Side-chain swaps in a nanobody against an ArnR1-like winged helix-turn-helix protein

The target is an archaeal ArnR1-like winged helix-turn-helix domain-containing protein.

Target sequence: MELLKAIGFIKRGKNRKEIFMNLDKPMMPSELVMKIYKSNSNTYFNLVSRALSELKDKKLVEVVNPEERTGRIYRRTKEGEKVAKELK

Starting nanobody, numbered sequentially rather than by an antibody scheme: QLQLVETGGGLVKPGGSLRLSCVVSGFSVSRYILAWVRQAPGKELEWVSSISQITGSIYYEDSVKGRFTISTDNAKNTLYLQMSSLKPEDTAVYYCARIDDGDKTKEYWGQGTQVTVSS

Computed backbone of the complex, before any changes:
């Protein structure tokens, strides 16, 4: 994915940018919910999980432990780190 | 059979310290996200702190940051909350909880321990 297209993709989703930028180390969705939303709710868990799935489909994040169905750990890819650098 | 049992609550003067313990059985403290949650009289639940040994992530609520320290002891299968510089607004029932990353119906909670901060 071209760098400018990736930046545009992330910026078009309000929740997408915040979730992407807060994934500054390997994290589970529930840890992101706690970090960003200061809570532990199903609504925020689903919001975060959807954003992570979209970012994964664009190869901007990846799953560290892909064999697990739950407790999946996400991190930014090498390409995602380049994009995060530009969005700072 | 999964159990979380909190101890260490009590009455303490402002500025004092307490150490809460949560002894866990039925699962390993190292393999789940664990949290301290509190509820003051007439107030909503408040997520105080959490720890994950899976990712190394630690969270603190803003009002306790710098005063409270969450930790674990894997050998004792125990979660701790070291509370310092206690204030009257820290008065609450404190619960130990296991957060499930994927299925909120699999959250487990202890019975709670009372912390009272008063002159």
């Amino acid at each position: 994915m071209e760098l400018l297209k990736a930046i545009g993709f992330i910026k078009r989703g309000k929740n997408r940018k915040e979730i992407f930028m807060n994934l500054d180390k390997p994290m589970m969705p529930s840890e992101l919910v706690m970090k960003i939303y200061k809570s532990n709710s199903n609504t925020y868990f689903n919001l975060v999980s959807r954003a992570l799935s979209e970012l994964k489909d664009k190869k901007l994040v990846e799953v560290v432990n892909p064999e697990e169905r739950t407790g999946r750990i996400y991190r930014r890819t090498k390409e995602g780190e380049k994009v995060a650098k530009e969005l700072k | 059979q999964l159990q979380l049992v909190e101890t260490g609550g009590g009455l303490v003067k402002p500025g004092g310290s307490l150490r809460l313990s949560c002894v866990v059985s039925g699962f390993s403290v190292s393999r789940y996200i664990l949290a301290w949650v509190r509820q003051a009289p007439g107030k909503e639940l408040e997520w105080v702190s959490s720890i994950s040994q899976i990712t190394g992530s630690i969270y603190y609520e803003d009002s306790v940051k710098g005063r409270f320290t969450i930790s674990t002891d894997n050998a004792k299968n125990t979660l701790y909350l070291q509370m310092s510089s206690l204030k009257p607004e820290d008065t609450a029932v404190y619960y130990c909880a296991r957060i499930d990353d994927g299925d909120k119906t699999k959250e487990y909670w202890g019975q709670g321990t009372q912390v009272t901060v008063s002159s």

Every structure and effect on binding below is a presumably reasonable guess from a prediction model, and none has been measured.

The first mutant is S57→R in CDR2, where the serine rests against the target's E31. Predicted binding is weaker, so the starting design remains the current lead. The nanobody docks differently, with R57 forming a salt bridge to target E67. The long, charged side chain may favor a new partner at the expense of the original fit.

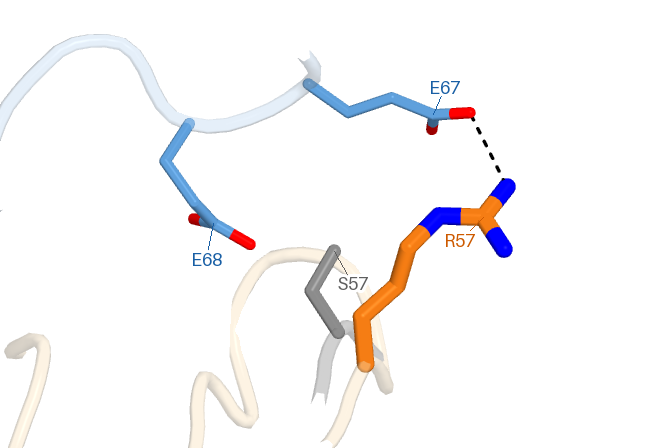
S57→R near target E67 and E68, with the old binder laid onto the new pose, the old side chain in gray, the new one in orange and target residues in blue. Dashes in these pictures mark polar contacts in a single prediction; the text goes by what most predictions agree on, which may be fewer bonds.

I99→T/G102→V changes CDR3, where I99 lies against target N40 and G102 only grazes target F45. The pair comes out far behind in the prediction and is dropped. No reliable docking emerges, so contacts cannot tell us which swap is responsible.

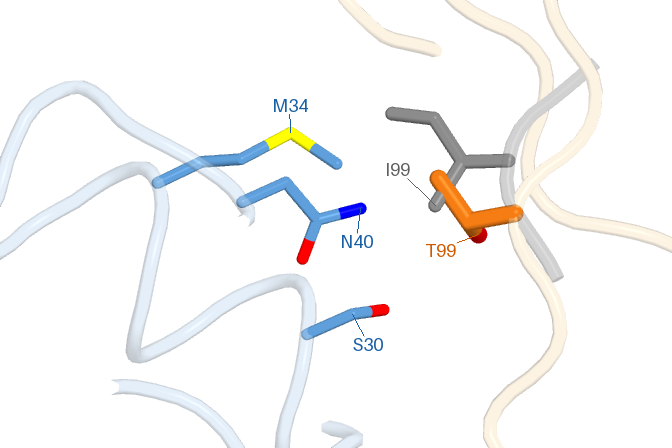
I99→T with target S30, M34 and N40.

Y59→G/K104→E replaces a CDR2 tyrosine lying on target M34 and K38, and a CDR3 lysine that hydrogen-bonds to target N40 and touches N42. This mutant is predicted to bind worse and is set aside. G59 has no stable contact, E104 only brushes target N42 and F45, and the binder's K65 ends up near the like-charged target K38. Losing the ring, the hydrogen bond or both could explain the result.

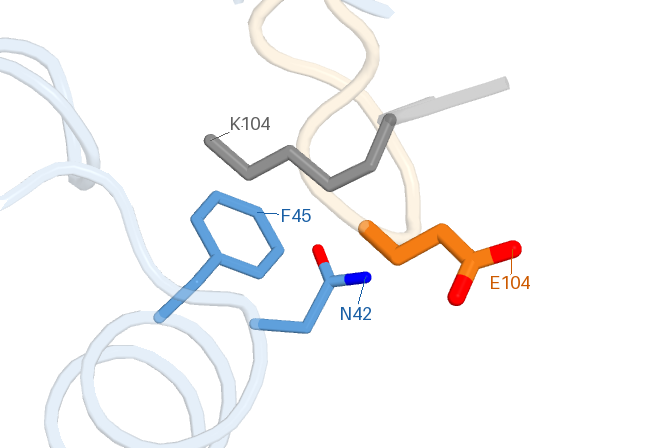
K104→E beside target N42 and F45, with the old binder laid onto the new pose.

S52→R/S57→G alters two CDR2 serines at target E31: S52 hydrogen-bonds to it and S57 sits against it. The swaps are predicted to destabilize the complex greatly, and the lead is unchanged. The model finds no convincing placement. Arginine complements glutamate in charge, but it may be too long for a spot where serine already reaches.

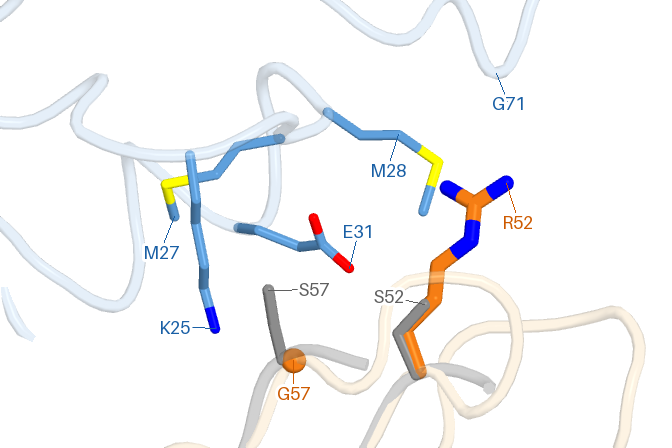
S52→R/S57→G laid onto the earlier pose, near target K25, M27, M28 and E31.

G102→I puts a branched hydrocarbon on the CDR3 glycine that skims target F45. Predicted binding is stronger, and this becomes the current lead. I102 settles against the target loop of R69, T70 and G71. Meanwhile the binder's D101 lets go of target G71, and its K104 gains a hydrogen bond to target S30. The likely benefit is that isoleucine covers loop surface that glycine cannot reach.

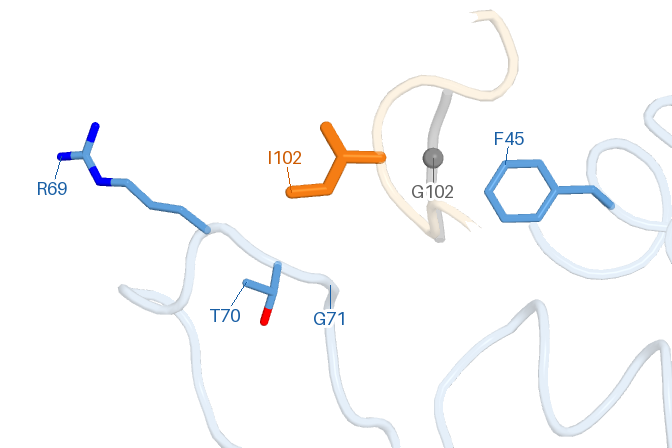
G102→I with target F45, R69, T70 and G71.

On that background, I33→Y/S57→W changes a CDR1 isoleucine touching target M28 and E31, along with the serine beside E31. The mutant comes out ahead in the prediction, and both swaps are kept. Y33 lies against target S30 and E31, while W57 spans target M27, E31 and K35. The broad rings probably cover this helix more fully, though their separate contributions are unknown.

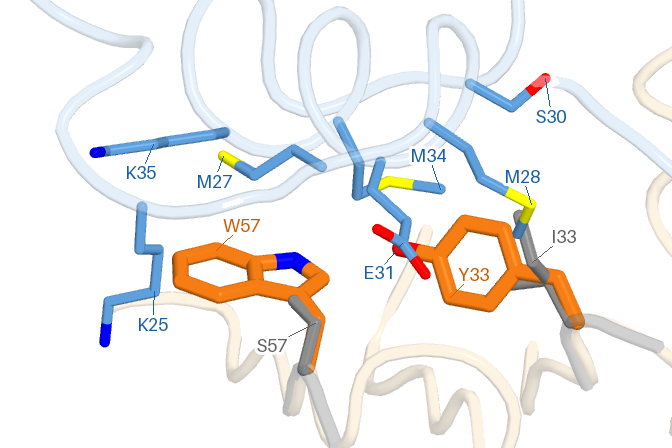
I33→Y/S57→W with target M27, M28, S30, E31 and K35.

Y33→I/K104→N takes the tyrosine off target S30 and E31, and replaces a lysine that hydrogen-bonds to target S30 and N40 while touching N42 and F45. Predicted binding is much weaker, so neither swap stays. I33 returns to target M28. N104 still reaches target N40 and F45 and bonds to the backbone of S41, but loses S30 and N42. Both positions thus give up target S30, which may be part of the cost.

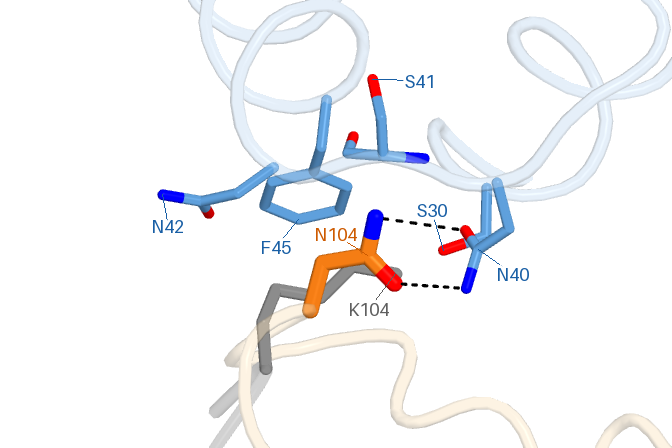
K104→N among target S30, N40, S41, N42 and F45.

R31→Q/Y33→D falls within CDR1, where the binder's R31 has no lasting contact and Y33 covers target S30 and E31. This pair is predicted to bind far worse than the current lead and is discarded. Its docking is uncertain. Aspartate would remove the ring and put a negative charge near target E31, a plausible but unisolated cause.

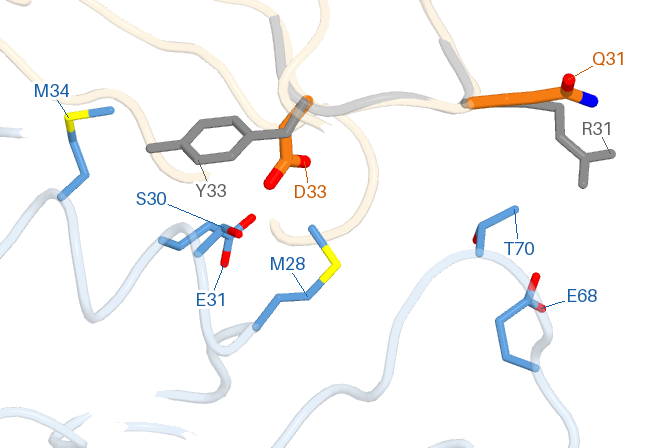
R31→Q/Y33→D laid onto the earlier pose, near target M28, S30, E31 and T70.

Y59→V changes only the tyrosine resting on target M34 and K38. It falls far behind in the prediction, and tyrosine stays. No dependable complex is modelled. Valine is hydrophobic but short, so I suspect it cannot replace a flat ring against the long methionine and lysine side chains.

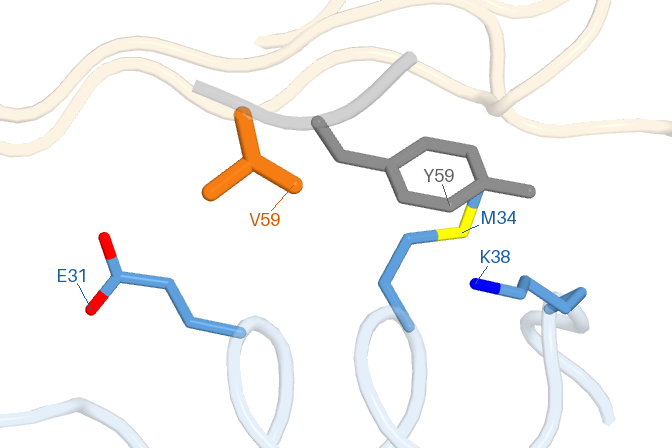
Y59→V with target E31, M34 and K38.

Y59→W offers a larger ring in place of that same tyrosine on target M34 and K38. Predicted binding is essentially unchanged, and the lead keeps Y59. W59 touches the same residues and adds a hydrogen bond to the backbone of M34, with no evident net gain. Taken with valine, this suggests that aromatic surface is what counts here.

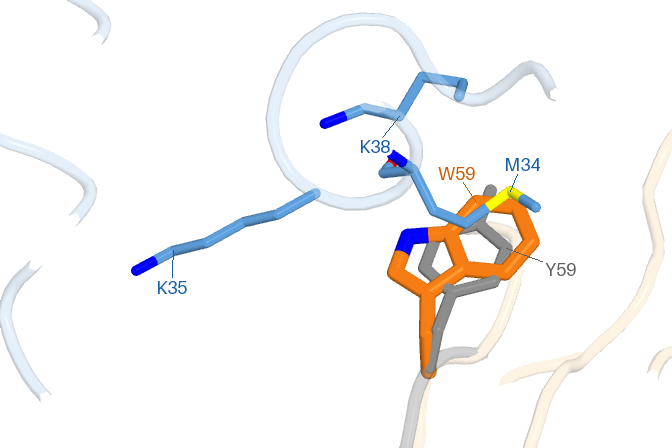
Y59→W with target M34, K35 and K38.

Y33→L/Y59→T replaces both the tyrosine on target S30 and E31 and the one on target M34 and K38. The combination is predicted to destabilize the complex severely and is not kept. L33 touches target M28 and E31, and T59 reaches only M34. The binder's S52 also loses its hydrogen bond to target E31. A new salt bridge from binder D62 to target K38 apparently cannot make up for these losses.

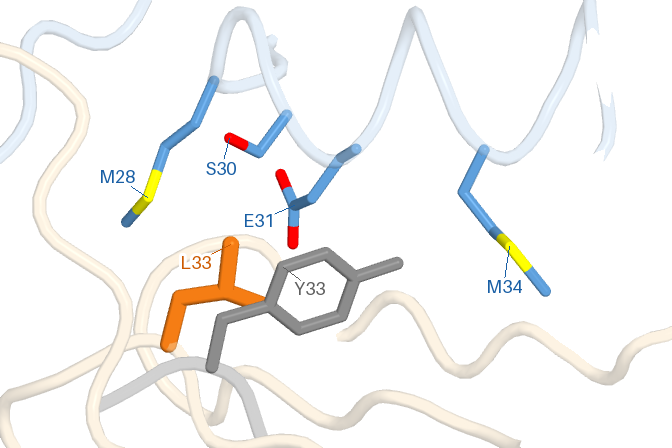
Y33→L with target M28, S30, E31 and M34.

G56→D/D100→E involves a CDR2 glycine with no consistent contact and a CDR3 aspartate that just brushes target S30. These swaps are predicted to stabilize the complex, and both join the current lead. D56 and its neighbor T55 now hydrogen-bond through their backbones to target K25. E100 only grazes target S30 and F45, and binder E107 loses its bond to target N40. A better-seated CDR2 may explain the gain, but neither swap is tested alone.

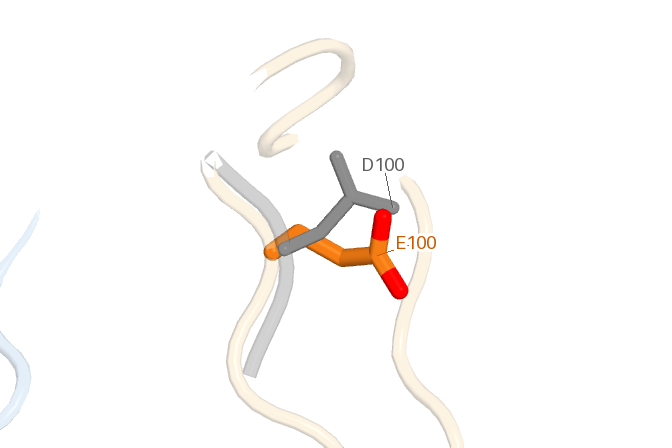
D100→E, with no target residue close enough to be drawn.

Y33→T/S52→K swaps the ring over target S30 and E31 and the serine that hydrogen-bonds to E31. Predicted binding is far weaker, leaving the lead as it is. The model cannot place this mutant with any certainty. As with arginine, a long cation at position 52 may not fit, although losing Y33 could matter as well.

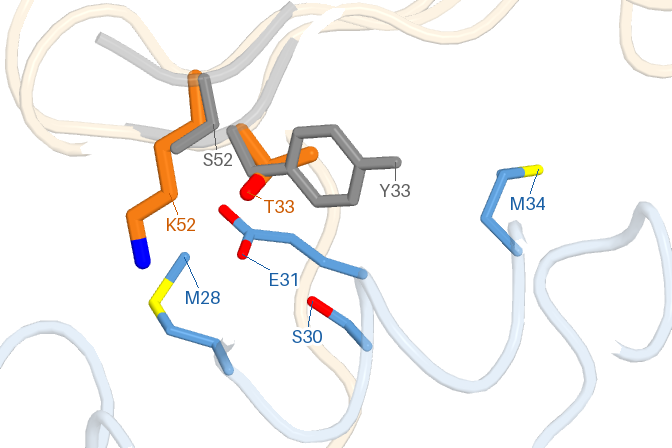
Y33→T/S52→K laid onto the earlier pose, near target M28, S30, E31 and M34.

S52→L changes that serine alone, replacing the hydroxyl bonded to target E31. The mutant is predicted to bind much worse, so serine is retained. The nanobody shifts: L52 makes only glancing contact with target N65 and G71, and framework residue W47 leaves target S39 and N40. Leucine is bulkier and its side chain cannot hydrogen-bond, which suggests that this position needs something small and polar.

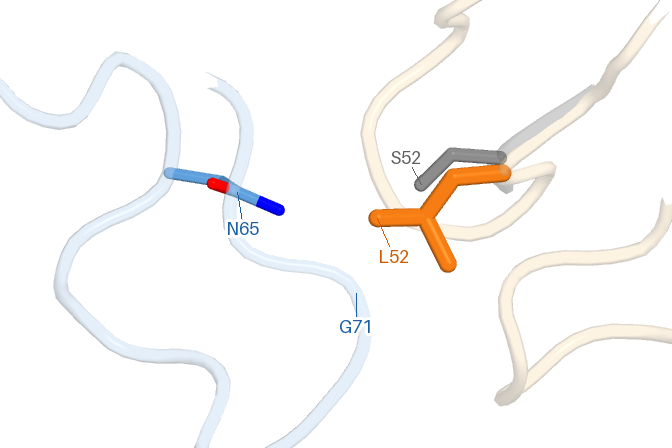
S52→L near target N65 and G71, with the old binder laid onto the new pose.

I54→F/Y59→R alters the CDR2 isoleucine nestled against target M28 and I73, plus the tyrosine on target M34 and K38. It comes out far behind in the prediction and is dropped. There is no trustworthy docking to inspect. Arginine might be repelled by target K38, or phenylalanine might crowd its site.

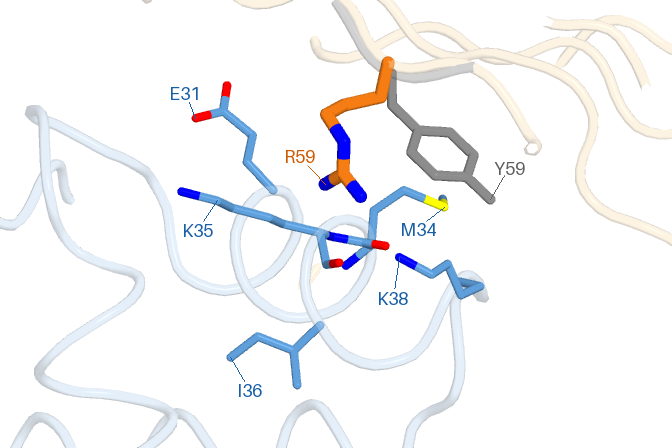
Y59→R laid onto the earlier pose, near target E31, M34, K35 and K38.

T55→N replaces a CDR2 threonine that hydrogen-bonds to target E31, touches I73 and reaches K25 through its own backbone. Predicted binding weakens sharply, and threonine stays. No clear binding arrangement is found. Asparagine is polar too, but it probably cannot reproduce the way threonine holds a hydroxyl and a methyl group close to the backbone, suiting a glutamate and an isoleucine at once.

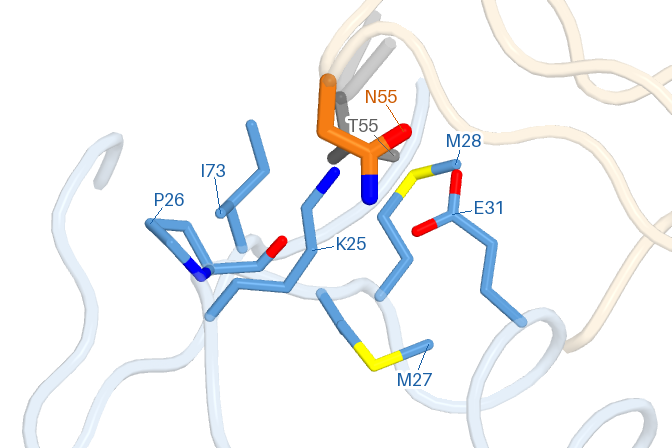
T55→N laid onto the earlier pose, near target K25, M28, E31 and I73.

D56→W exchanges the aspartate whose backbone bonds to target K25. It comes out about level in the prediction, so the lead keeps D56. W56 makes the same backbone bond. Since such different side chains fare alike, the negative charge is probably not important here.

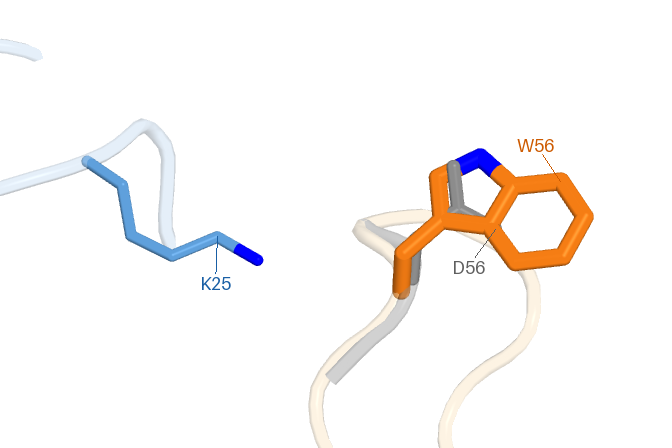
D56→W beside target K25.

W57→F/I99→P changes the tryptophan now spread over target M27, E31, M34 and K35, and the isoleucine against target N40. The mutant is predicted to bind far worse and is not adopted. The model settles on no reliable complex. A smaller ring may cover too little of the helix, or proline may distort the base of CDR3.

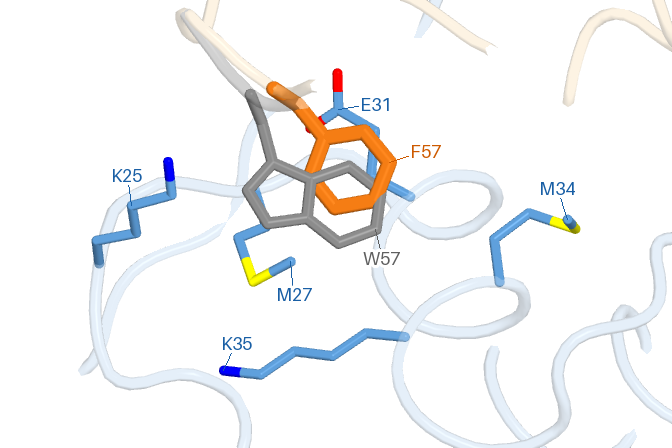
W57→F with target K25, M27, E31, M34 and K35.

The best design of the series carries I33→Y/G56→D/S57→W/D100→E/G102→I. It is predicted to bind far better than the start, and its interface is modelled with confidence.

Final sequence: QLQLVETGGGLVKPGGSLRLSCVVSGFSVSRYYLAWVRQAPGKELEWVSSISQITDWIYYEDSVKGRFTISTDNAKNTLYLQMSSLKPEDTAVYYCARIEDIDKTKEYWGQGTQVTVSS

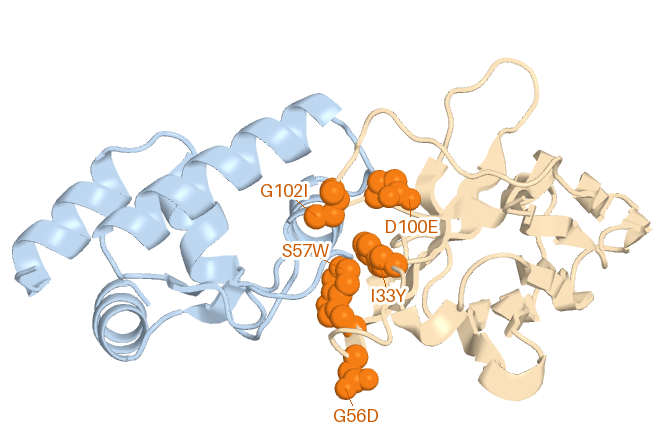
The whole final complex, with the target in pale blue, the binder in pale orange and side chains that differ from the start as orange spheres.

The predictions favor a binder that surrounds target E31 with small hydrogen-bonding side chains, S52 and T55, and covers the helix from S30 to K35, plus nearby K38, with aromatic rings at 33, 57 and 59. The evidence for a ring is clearest at 59, where tyrosine and tryptophan serve about equally. At 33 and 57 it rests on paired swaps.

Around that center, the favored binder sets I54 against target M28 and I73, and I102 against the target's R69 to G71 loop, which binder Y32 also touches. Its D101 hydrogen-bonds to target S30, while its W47, I99 and K104 gather around target N40, the lysine supplying a hydrogen bond. Binder position 56 engages through its backbone and appears tolerant.

The predictions argue against bulky residues at binder position 52, asparagine at 55, arginine at 57 and small side chains at 59. Above all, they give no support to adding positive charge just because target E31 is close: every mutant with lysine or arginine at 52 or 57 is predicted to bind worse.